Substitutions in a nanobody against a Cohnella faecalis pentapeptide repeat protein

The target is a pentapeptide repeat-containing protein from Cohnella faecalis, possibly a single domain of it. The site spans a face of strands, neighbouring loops and a helix. All structures and binding outcomes here come from computation, and none is measured.

Target sequence: MGTGKGMELTGCYFENVIFDNCSLEGAMFSESYFYNCSFRNVNLSGARFSGYFENILDFTDVQLHGSHISIYTDQDSYERLRQDRNFGNKIKFVRAKEKSDLEISRESYKKNALRRSNMEE

Starting nanobody sequence: QVQLAETGGGLVQPGGARTLSCAASESIDSFELIGWYRQAPGKPRELVAEIDSDGDTWYGDSLKGRFTISRDNAANTVNLQMNNLAPEDTALYYCNALIEVRFFLRNYWGQGTQVTVSS

Modelled complex:
């Protein structure tokens, strides 16, 4: 197994997921939506995230060395991320959006995820 | 569908300079983020540099000071000026663009251009 190759997930929809005491080192979560998710004691070193983070419930003890975050969030989550000592001064591209716009995006990602699941089954 | 085409790769001597260019099939003014990643054999892909629609830039932690990203709106390209190149900079360099299409964020990647710094 080659070192440094992380998990690659694209177009995923995560709802109410707790990422706890795990390593996502080098992971790529491209074009994905995270709704009501928590990150606790997670190694995101070298990881790349792009997509939407809505209503982040917890972002504690997250390692971000060499990571890249390109996301849209709701305003409350934006403030939480900027105040986190492990994240705040390492923000790449993070922008707050109105909740009504996020809701439309969330439903679109959710619909896409369900459609793909039904096609596989 | 957005297409990205990288140019400027090749063989360069240590200490040399090189400019990579990424041409986009649509106006780069509409992109949320566009920039460069690189991947050396056996290593994960890493951020080199990127620039957003407001002109703000971000660089990989170990690359600041030697590399400069810029936009050329007239040519509709994003350029990476690389100075004082070392063998450690040998990698396949990819252009990446992040674009919000309606309510989805989409990533588009070029095919990559090889930069090889001879030892």
């Amino acid at each position: 197994m080659g070192t440094g190759k992380g998990m690659e997930l694209t177009g995923c929809y995560f709802e109410n997921v707790i990422f706890d005491n795990c390593s996502l080192e080098g992971a790529m979560f491209s074009e994905s939506y995270f709704y009501n998710c928590s990150f606790r004691n997670v190694n995101l070193s070298g990881a790349r995230f792009s997509g939407y983070f809505e209503n982040i419930l917890d972002f504690t003890d997250v390692q971000l060395h060499g990571s890249h975050i390109s996301i849209y969030t709701d305003q409350d989550s934006y403030e939480r991320l900027r105040q986190d000592r492990n994240f705040g001064n390492k923000i790449k591209f993070v922008r707050a959006k109105e909740k009504s716009d996020l809701e439309i995006s969330r439903e679109s990602y959710k619909k896409n995820a369900l459609r793909r699941s039904n096609m596989e089954e | 569908q957005v297409q990205l085409a990288e140019t400027g790769g090749g063989l360069v001597q240590p200490g040399g300079a090189r400019t990579l260019s990424c041409a986009a099939s649509e106006s780069i003014d509409s992109f949320e983020l566009i920039g460069w990643y690189r991947q050396a054999p056996g290593k994960p892909r890493e951020l080199v540099a990127e620039i957003d629609s407001d002109g703000d830039t971000w660089y990989g932690d170990s690359l600041k000071g030697r590399f400069t990203i810029s936009r050329d709106n007239a040519a509709n390209t994003v350029n990476l000026q690389m100075n004082n190149l070392a063998p450690e900079d040998t990698a396949l360099y990819y252009c990446n663009a992040l674009i919000e299409v309606r309510f989805f964020l989409r990533n588009y990647w070029g095919q990559g251009t090889q930069v090889t710094v001879s030892s």

Numbering runs sequentially along each chain, without an antibody scheme. Initially, the binder's CDR3 reaches from target Glu31, Arg48 and Tyr52 to the helix at Ile104 through Asn112, while CDR2 meets target His68, Lys92 and Arg95. Substitutions are always in the binder. Each design is built on and compared with the reference, the best design so far.

1. The combination of p.Tyr59Val in CDR2 with p.Phe103Leu and p.Leu105Phe in CDR3 yields a looser predicted binder. In the reference, Tyr59 only grazes target Lys92, Phe103 rests against target Ile104 and Ser105, and Leu105 lies against target Gly51, Tyr52 and Tyr72. The variant has no reliable pose, and no single substitution can be blamed.

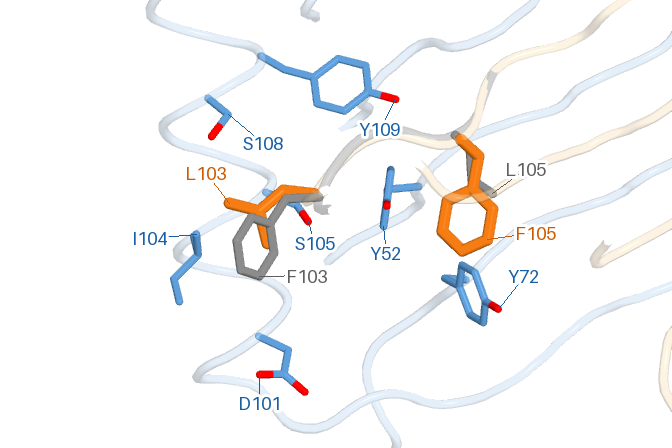
p.Leu105Phe and p.Phe103Leu, overlaid on the earlier pose near target Tyr52, Tyr72 and Ile104, with old side chains gray, new ones orange and target residues blue. The close-ups each come from a single predicted structure, whose polar contacts are dashed; a bond that most other predictions lack is treated as absent in the text.

2. Applied together, p.Glu50Leu in CDR2 and p.Arg106His and p.Asn107Gly in CDR3 are predicted to be detrimental to binding. Glu50 hydrogen-bonds to target His68, Arg106 touches target Glu31, and Asn107 hydrogen-bonds to target Arg48 and Ser50. Leucine and glycine cannot supply those side-chain bonds, which may matter, but the new pose is too uncertain to tell.

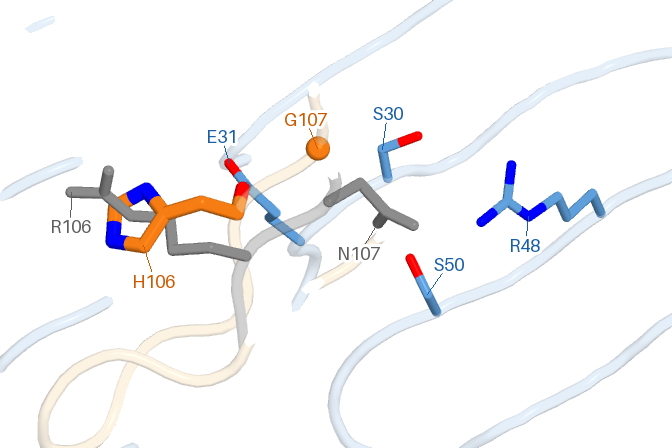
p.Asn107Gly and p.Arg106His near target Ser30, Glu31, Arg48 and Ser50.

3. Note re p.Phe103Gly: weakens predicted affinity. Besides leaning on the helix, Phe103 hydrogen-bonds through its backbone to target Tyr52 and Ser105. Glycine removes the side chain and may loosen the loop; no dependable pose emerges.

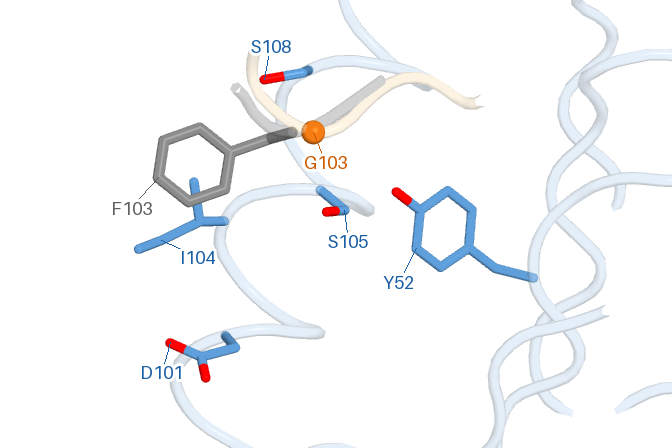
p.Phe103Gly near target Tyr52, Ile104 and Ser105.

4. In comparison to the reference, the binder carrying p.Phe104Met in CDR3 shows a predicted gain in affinity. Methionine lies against the same target helix residues as phenylalanine, Ser108, Tyr109 and Asn112, and binder Phe103 now also reaches target Asp101. The flexible side chain may let the loop settle more closely. This design becomes the reference.

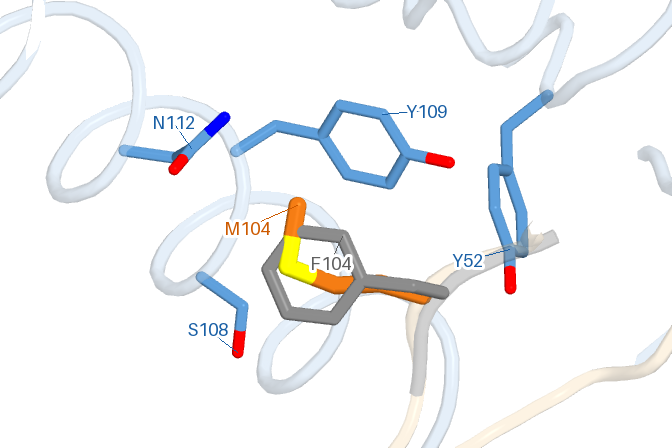
p.Phe104Met near target Ser108, Tyr109 and Asn112.

5. p.Leu105Lys yields a much looser predicted binder. Leucine sits against target Gly51, Tyr52 and Tyr72, with its backbone bonded to target Tyr109. The lysine variant cannot be placed with confidence, plausibly because a charge is costly to bury among these aromatic rings.

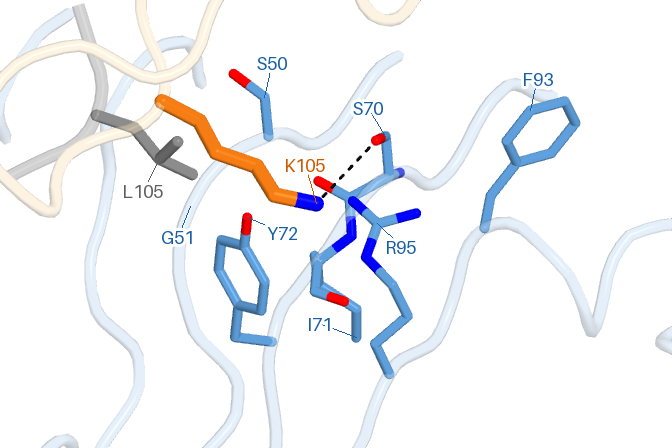
p.Leu105Lys near target Gly51, Tyr72 and Phe93.

6. Applied to the Met104 reference, p.Phe103Gly is predicted to be detrimental to binding. The ring that touches target Asp101, Ile104 and Ser105 is gone, and the pose is again unresolved. Met104 does not compensate.

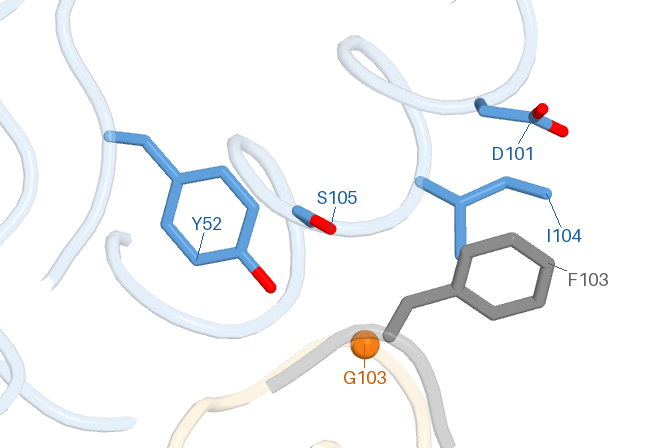
p.Phe103Gly near target Tyr52, Asp101, Ile104 and Ser105.

7. Note re p.Phe103Tyr: leaves predicted affinity about as is. Tyrosine retains phenylalanine's helix contacts and backbone bonds, and its hydroxyl finds no partner. Elsewhere, binder Asp52 loses its salt bridge to target Arg95, and binder Trp58 leaves target Phe93. Phe103 stays.

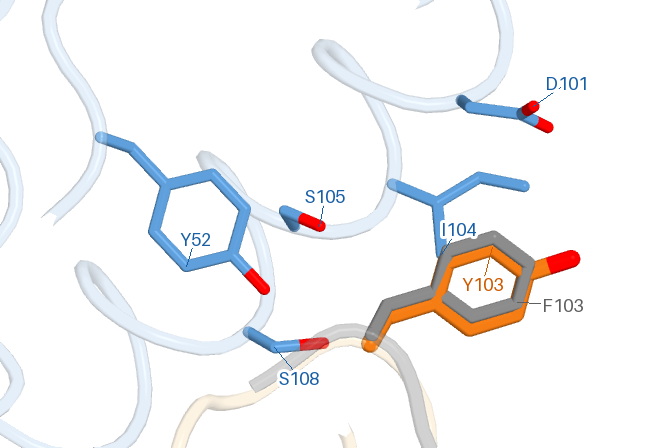
p.Phe103Tyr near target Tyr52, Asp101, Ile104 and Ser105.

8. Compared with the reference, the binder carrying p.Phe103Ile shows a large predicted loss of affinity. No trustworthy pose replaces phenylalanine's fit against the helix. Hydrophobicity alone is evidently insufficient; branching next to the backbone may hinder the conformation that bonds to target Tyr52 and Ser105.

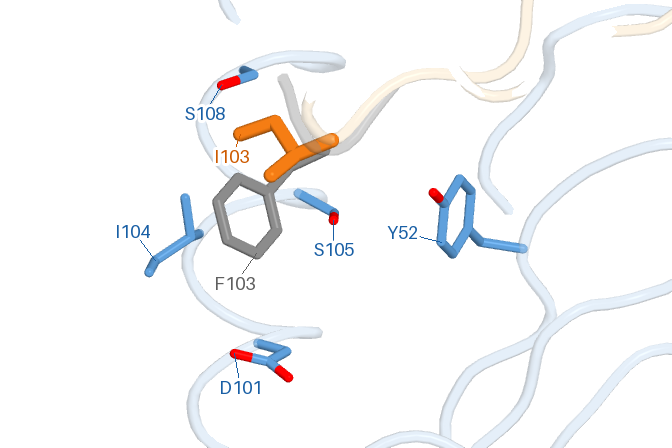
p.Phe103Ile near target Tyr52, Ile104 and Ser105.

9. p.Asn107Asp yields a tighter predicted binder. In the current reference, asparagine bonds only to target Glu31. Aspartate keeps the backbone bond there, touches target Ser30, hydrogen-bonds to target Ser50 and forms a salt bridge with target Arg48, a charge pairing that likely explains the gain. Meanwhile, binder Asp52 switches from target Arg95 to Lys92, and binder Trp58 leaves target Phe93. Asp107 is carried forward.

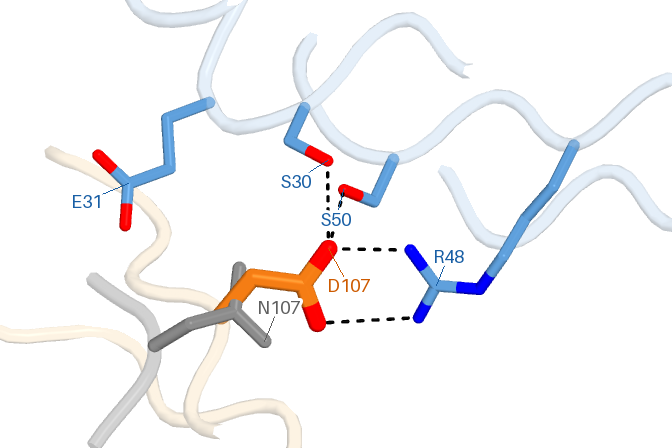
p.Asn107Asp near target Ser30, Glu31, Arg48 and Ser50.

10. Applied to this binder, p.Asp52Trp in CDR2 is predicted to be roughly neutral. The salt bridge to target Lys92 gives way to contact with target Ser70 and Phe93. The added surface may offset the lost charge pair. Asp52 stays.

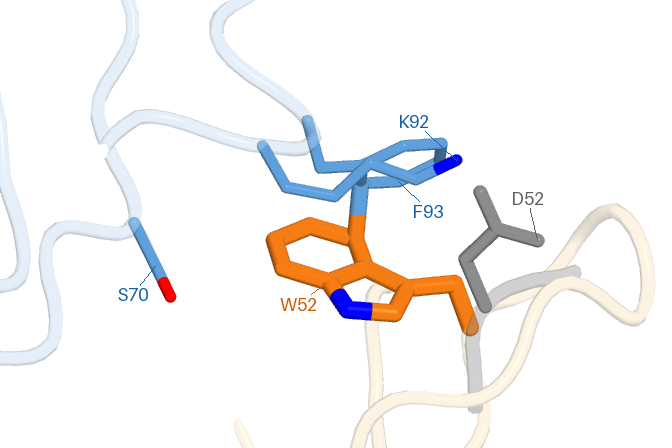
p.Asp52Trp near target Ser70, Lys92 and Phe93.

11. Note re p.Leu33Glu in CDR1, p.Trp58Ile in CDR2 and p.Met104Tyr in CDR3: together they improve predicted affinity. Leu33 only brushes the target, whereas Glu33 hydrogen-bonds to target Ser70 and touches Phe93. Ile58 keeps tryptophan's contact with target Lys92 but not Ile91. Tyr104 retains methionine's helix contacts, reaches target Glu31 and hydrogen-bonds to target Asn112. Binder Asp56 gains a backbone bond to target Lys92 and binder Arg106 a salt bridge to target Glu31, while binder Leu105 leaves target Tyr52. The new polar bonds may help, but credit cannot be divided. All three substitutions enter the reference.

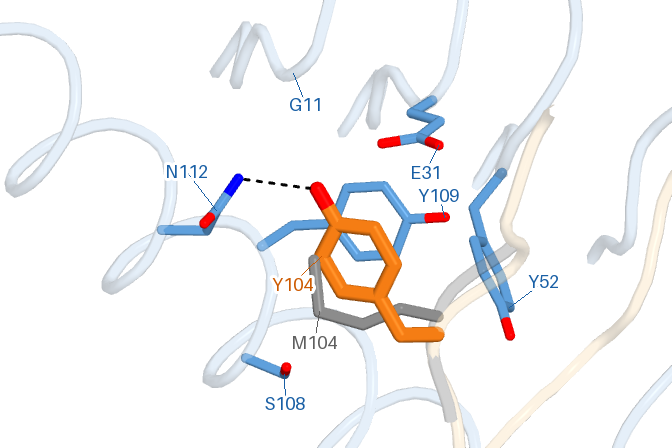
p.Met104Tyr near target Glu31, Ser108, Tyr109 and Asn112.

12. In comparison to the reference, the binder carrying p.Asp56Asn in CDR2 shows essentially no change in predicted affinity. Aspartate's backbone bonds to target Lys92, whereas asparagine has no lasting contact, and binder Asp52 no longer nestles against that lysine. These contacts appear dispensable. Asp56 stays.

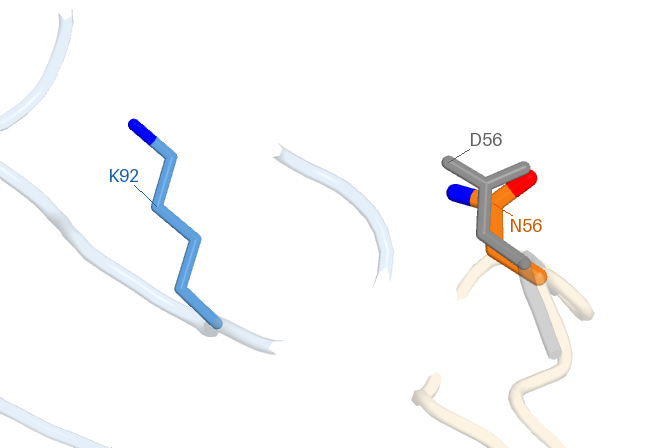
p.Asp56Asn near target Lys92.

13. p.Phe103Asp yields a binder predicted to be about equivalent to the reference. Aspartate still touches target Ile104 and keeps the backbone bond to Ser105. It adds a hydrogen bond to target Ser108 but loses Asp101 and Tyr52, and binder Glu100 also loses its bond to that tyrosine. An aromatic ring seems unnecessary in this background, though Phe103 is retained.

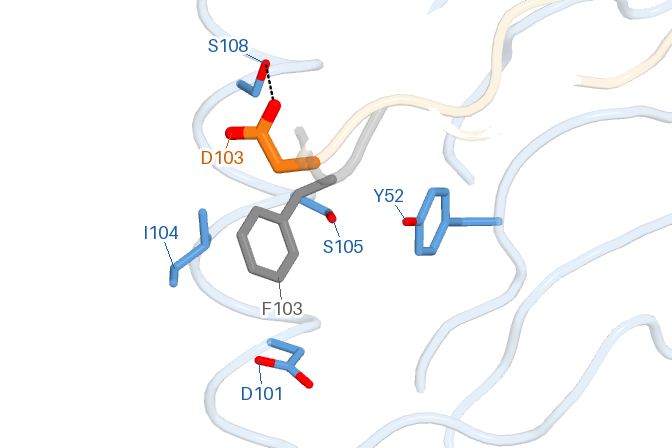
p.Phe103Asp near target Ile104, Ser105 and Ser108.

14. Applied to this binder, p.Ile58Leu is predicted to be about neutral. Both isomers lie against target Lys92, suggesting that the exact branching matters little here. Binder Phe103 loses its backbone bond to target Tyr52 without evident cost. Ile58 stays.

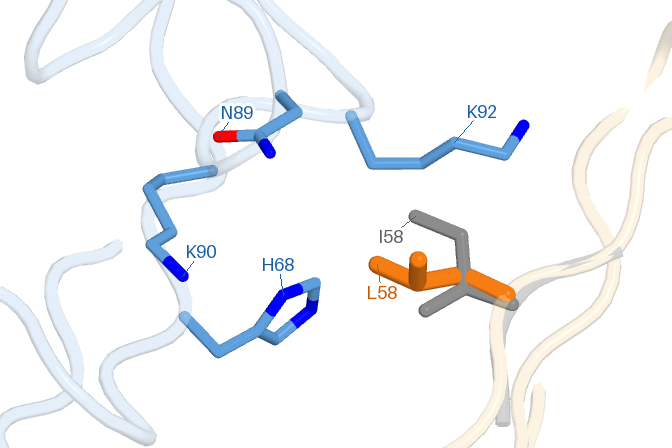
p.Ile58Leu near target Lys90 and Lys92.

15. Note re p.Phe103Arg: leaves predicted affinity about as is. Arginine keeps the backbone bonds and the contact with target Ile104, and forms a salt bridge with target Asp101. Binder Glu32 gains contact with target Tyr72, but bonds from binder Asp56 to target Lys92 and binder Glu100 to target Tyr52 disappear. Tolerance of either charge suggests a partly exposed position. Phe103 stays.

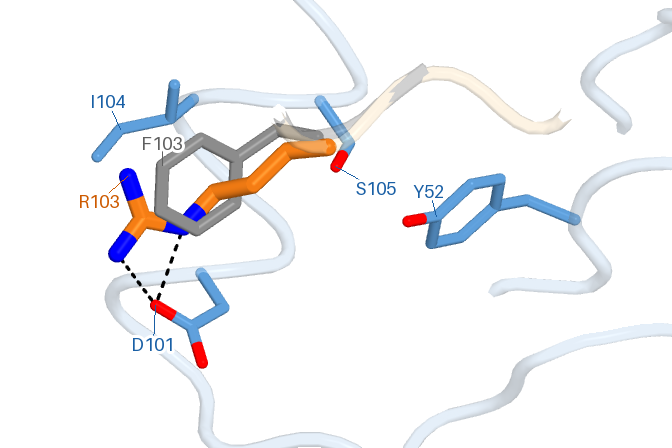
p.Phe103Arg near target Tyr52, Asp101 and Ile104.

16. Compared with the reference, the binder carrying p.Glu100Met in CDR3 shows a predicted gain in affinity. Methionine keeps glutamate's contact with target Tyr72 but gives up its hydrogen bond to target Tyr52 and salt bridge to Lys97. Binder Tyr104 gains a hydrogen bond to target Glu31, while binder Glu32, Asp56 and Phe103 lose bonds to target Arg95, Lys92 and Tyr52, respectively. The contacts alone do not explain the gain; a nonpolar side chain may be cheaper to bury beside Tyr72. Met100 is kept.

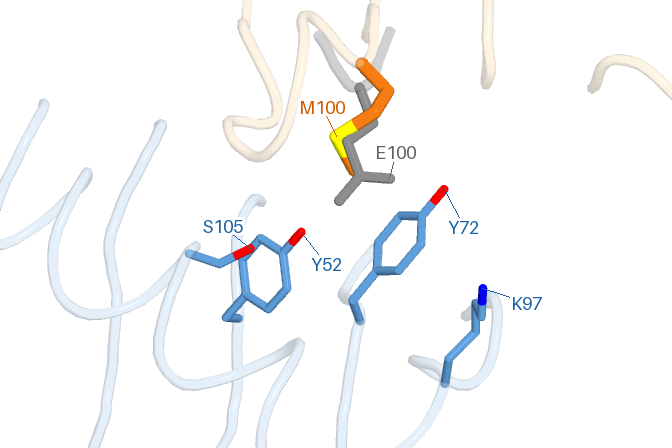
p.Glu100Met near target Tyr52, Tyr72 and Lys97.

This last design is the best overall, with a confidently modelled interface and far better predicted binding than the start. Its net substitutions are p.Leu33Glu, p.Trp58Ile, p.Glu100Met, p.Phe104Tyr and p.Asn107Asp.

Final nanobody sequence: QVQLAETGGGLVQPGGARTLSCAASESIDSFEEIGWYRQAPGKPRELVAEIDSDGDTIYGDSLKGRFTISRDNAANTVNLQMNNLAPEDTALYYCNALIMVRFYLRDYWGQGTQVTVSS

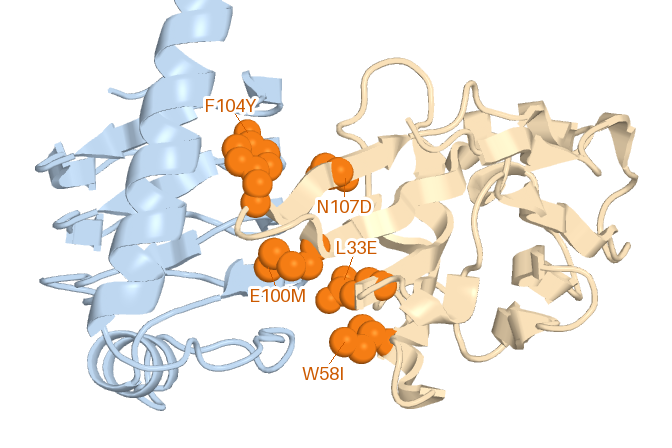
The final complex, with the target pale blue, the binder pale orange and side chains that differ from the start as orange spheres.

For this target, the predictions favor an interface carried chiefly by CDR3. They favor aspartate at binder 107, facing target Arg48 and Ser50, and nonpolar side chains against target Tyr72: methionine at 100 and leucine at 105. Along the target helix, methionine at binder 104 is preferred to phenylalanine. Tyrosine there, bonding to target Glu31 and Asn112, is supported only in combination with binder Glu33, which bonds to target Ser70, and Ile58, which lies against target Lys92.

Binder 103 accepts aromatic or charged side chains, with a backbone bond to target Ser105 common to all the tolerated variants. Binder 52, 56 and 58 allow some variation, while framework Tyr37, Leu47 and Trp109, never varied, cover target Arg48, His68 and Met28. The predictions argue against glycine or isoleucine at 103, lysine at 105, and the combined substitutions of designs 1 and 2.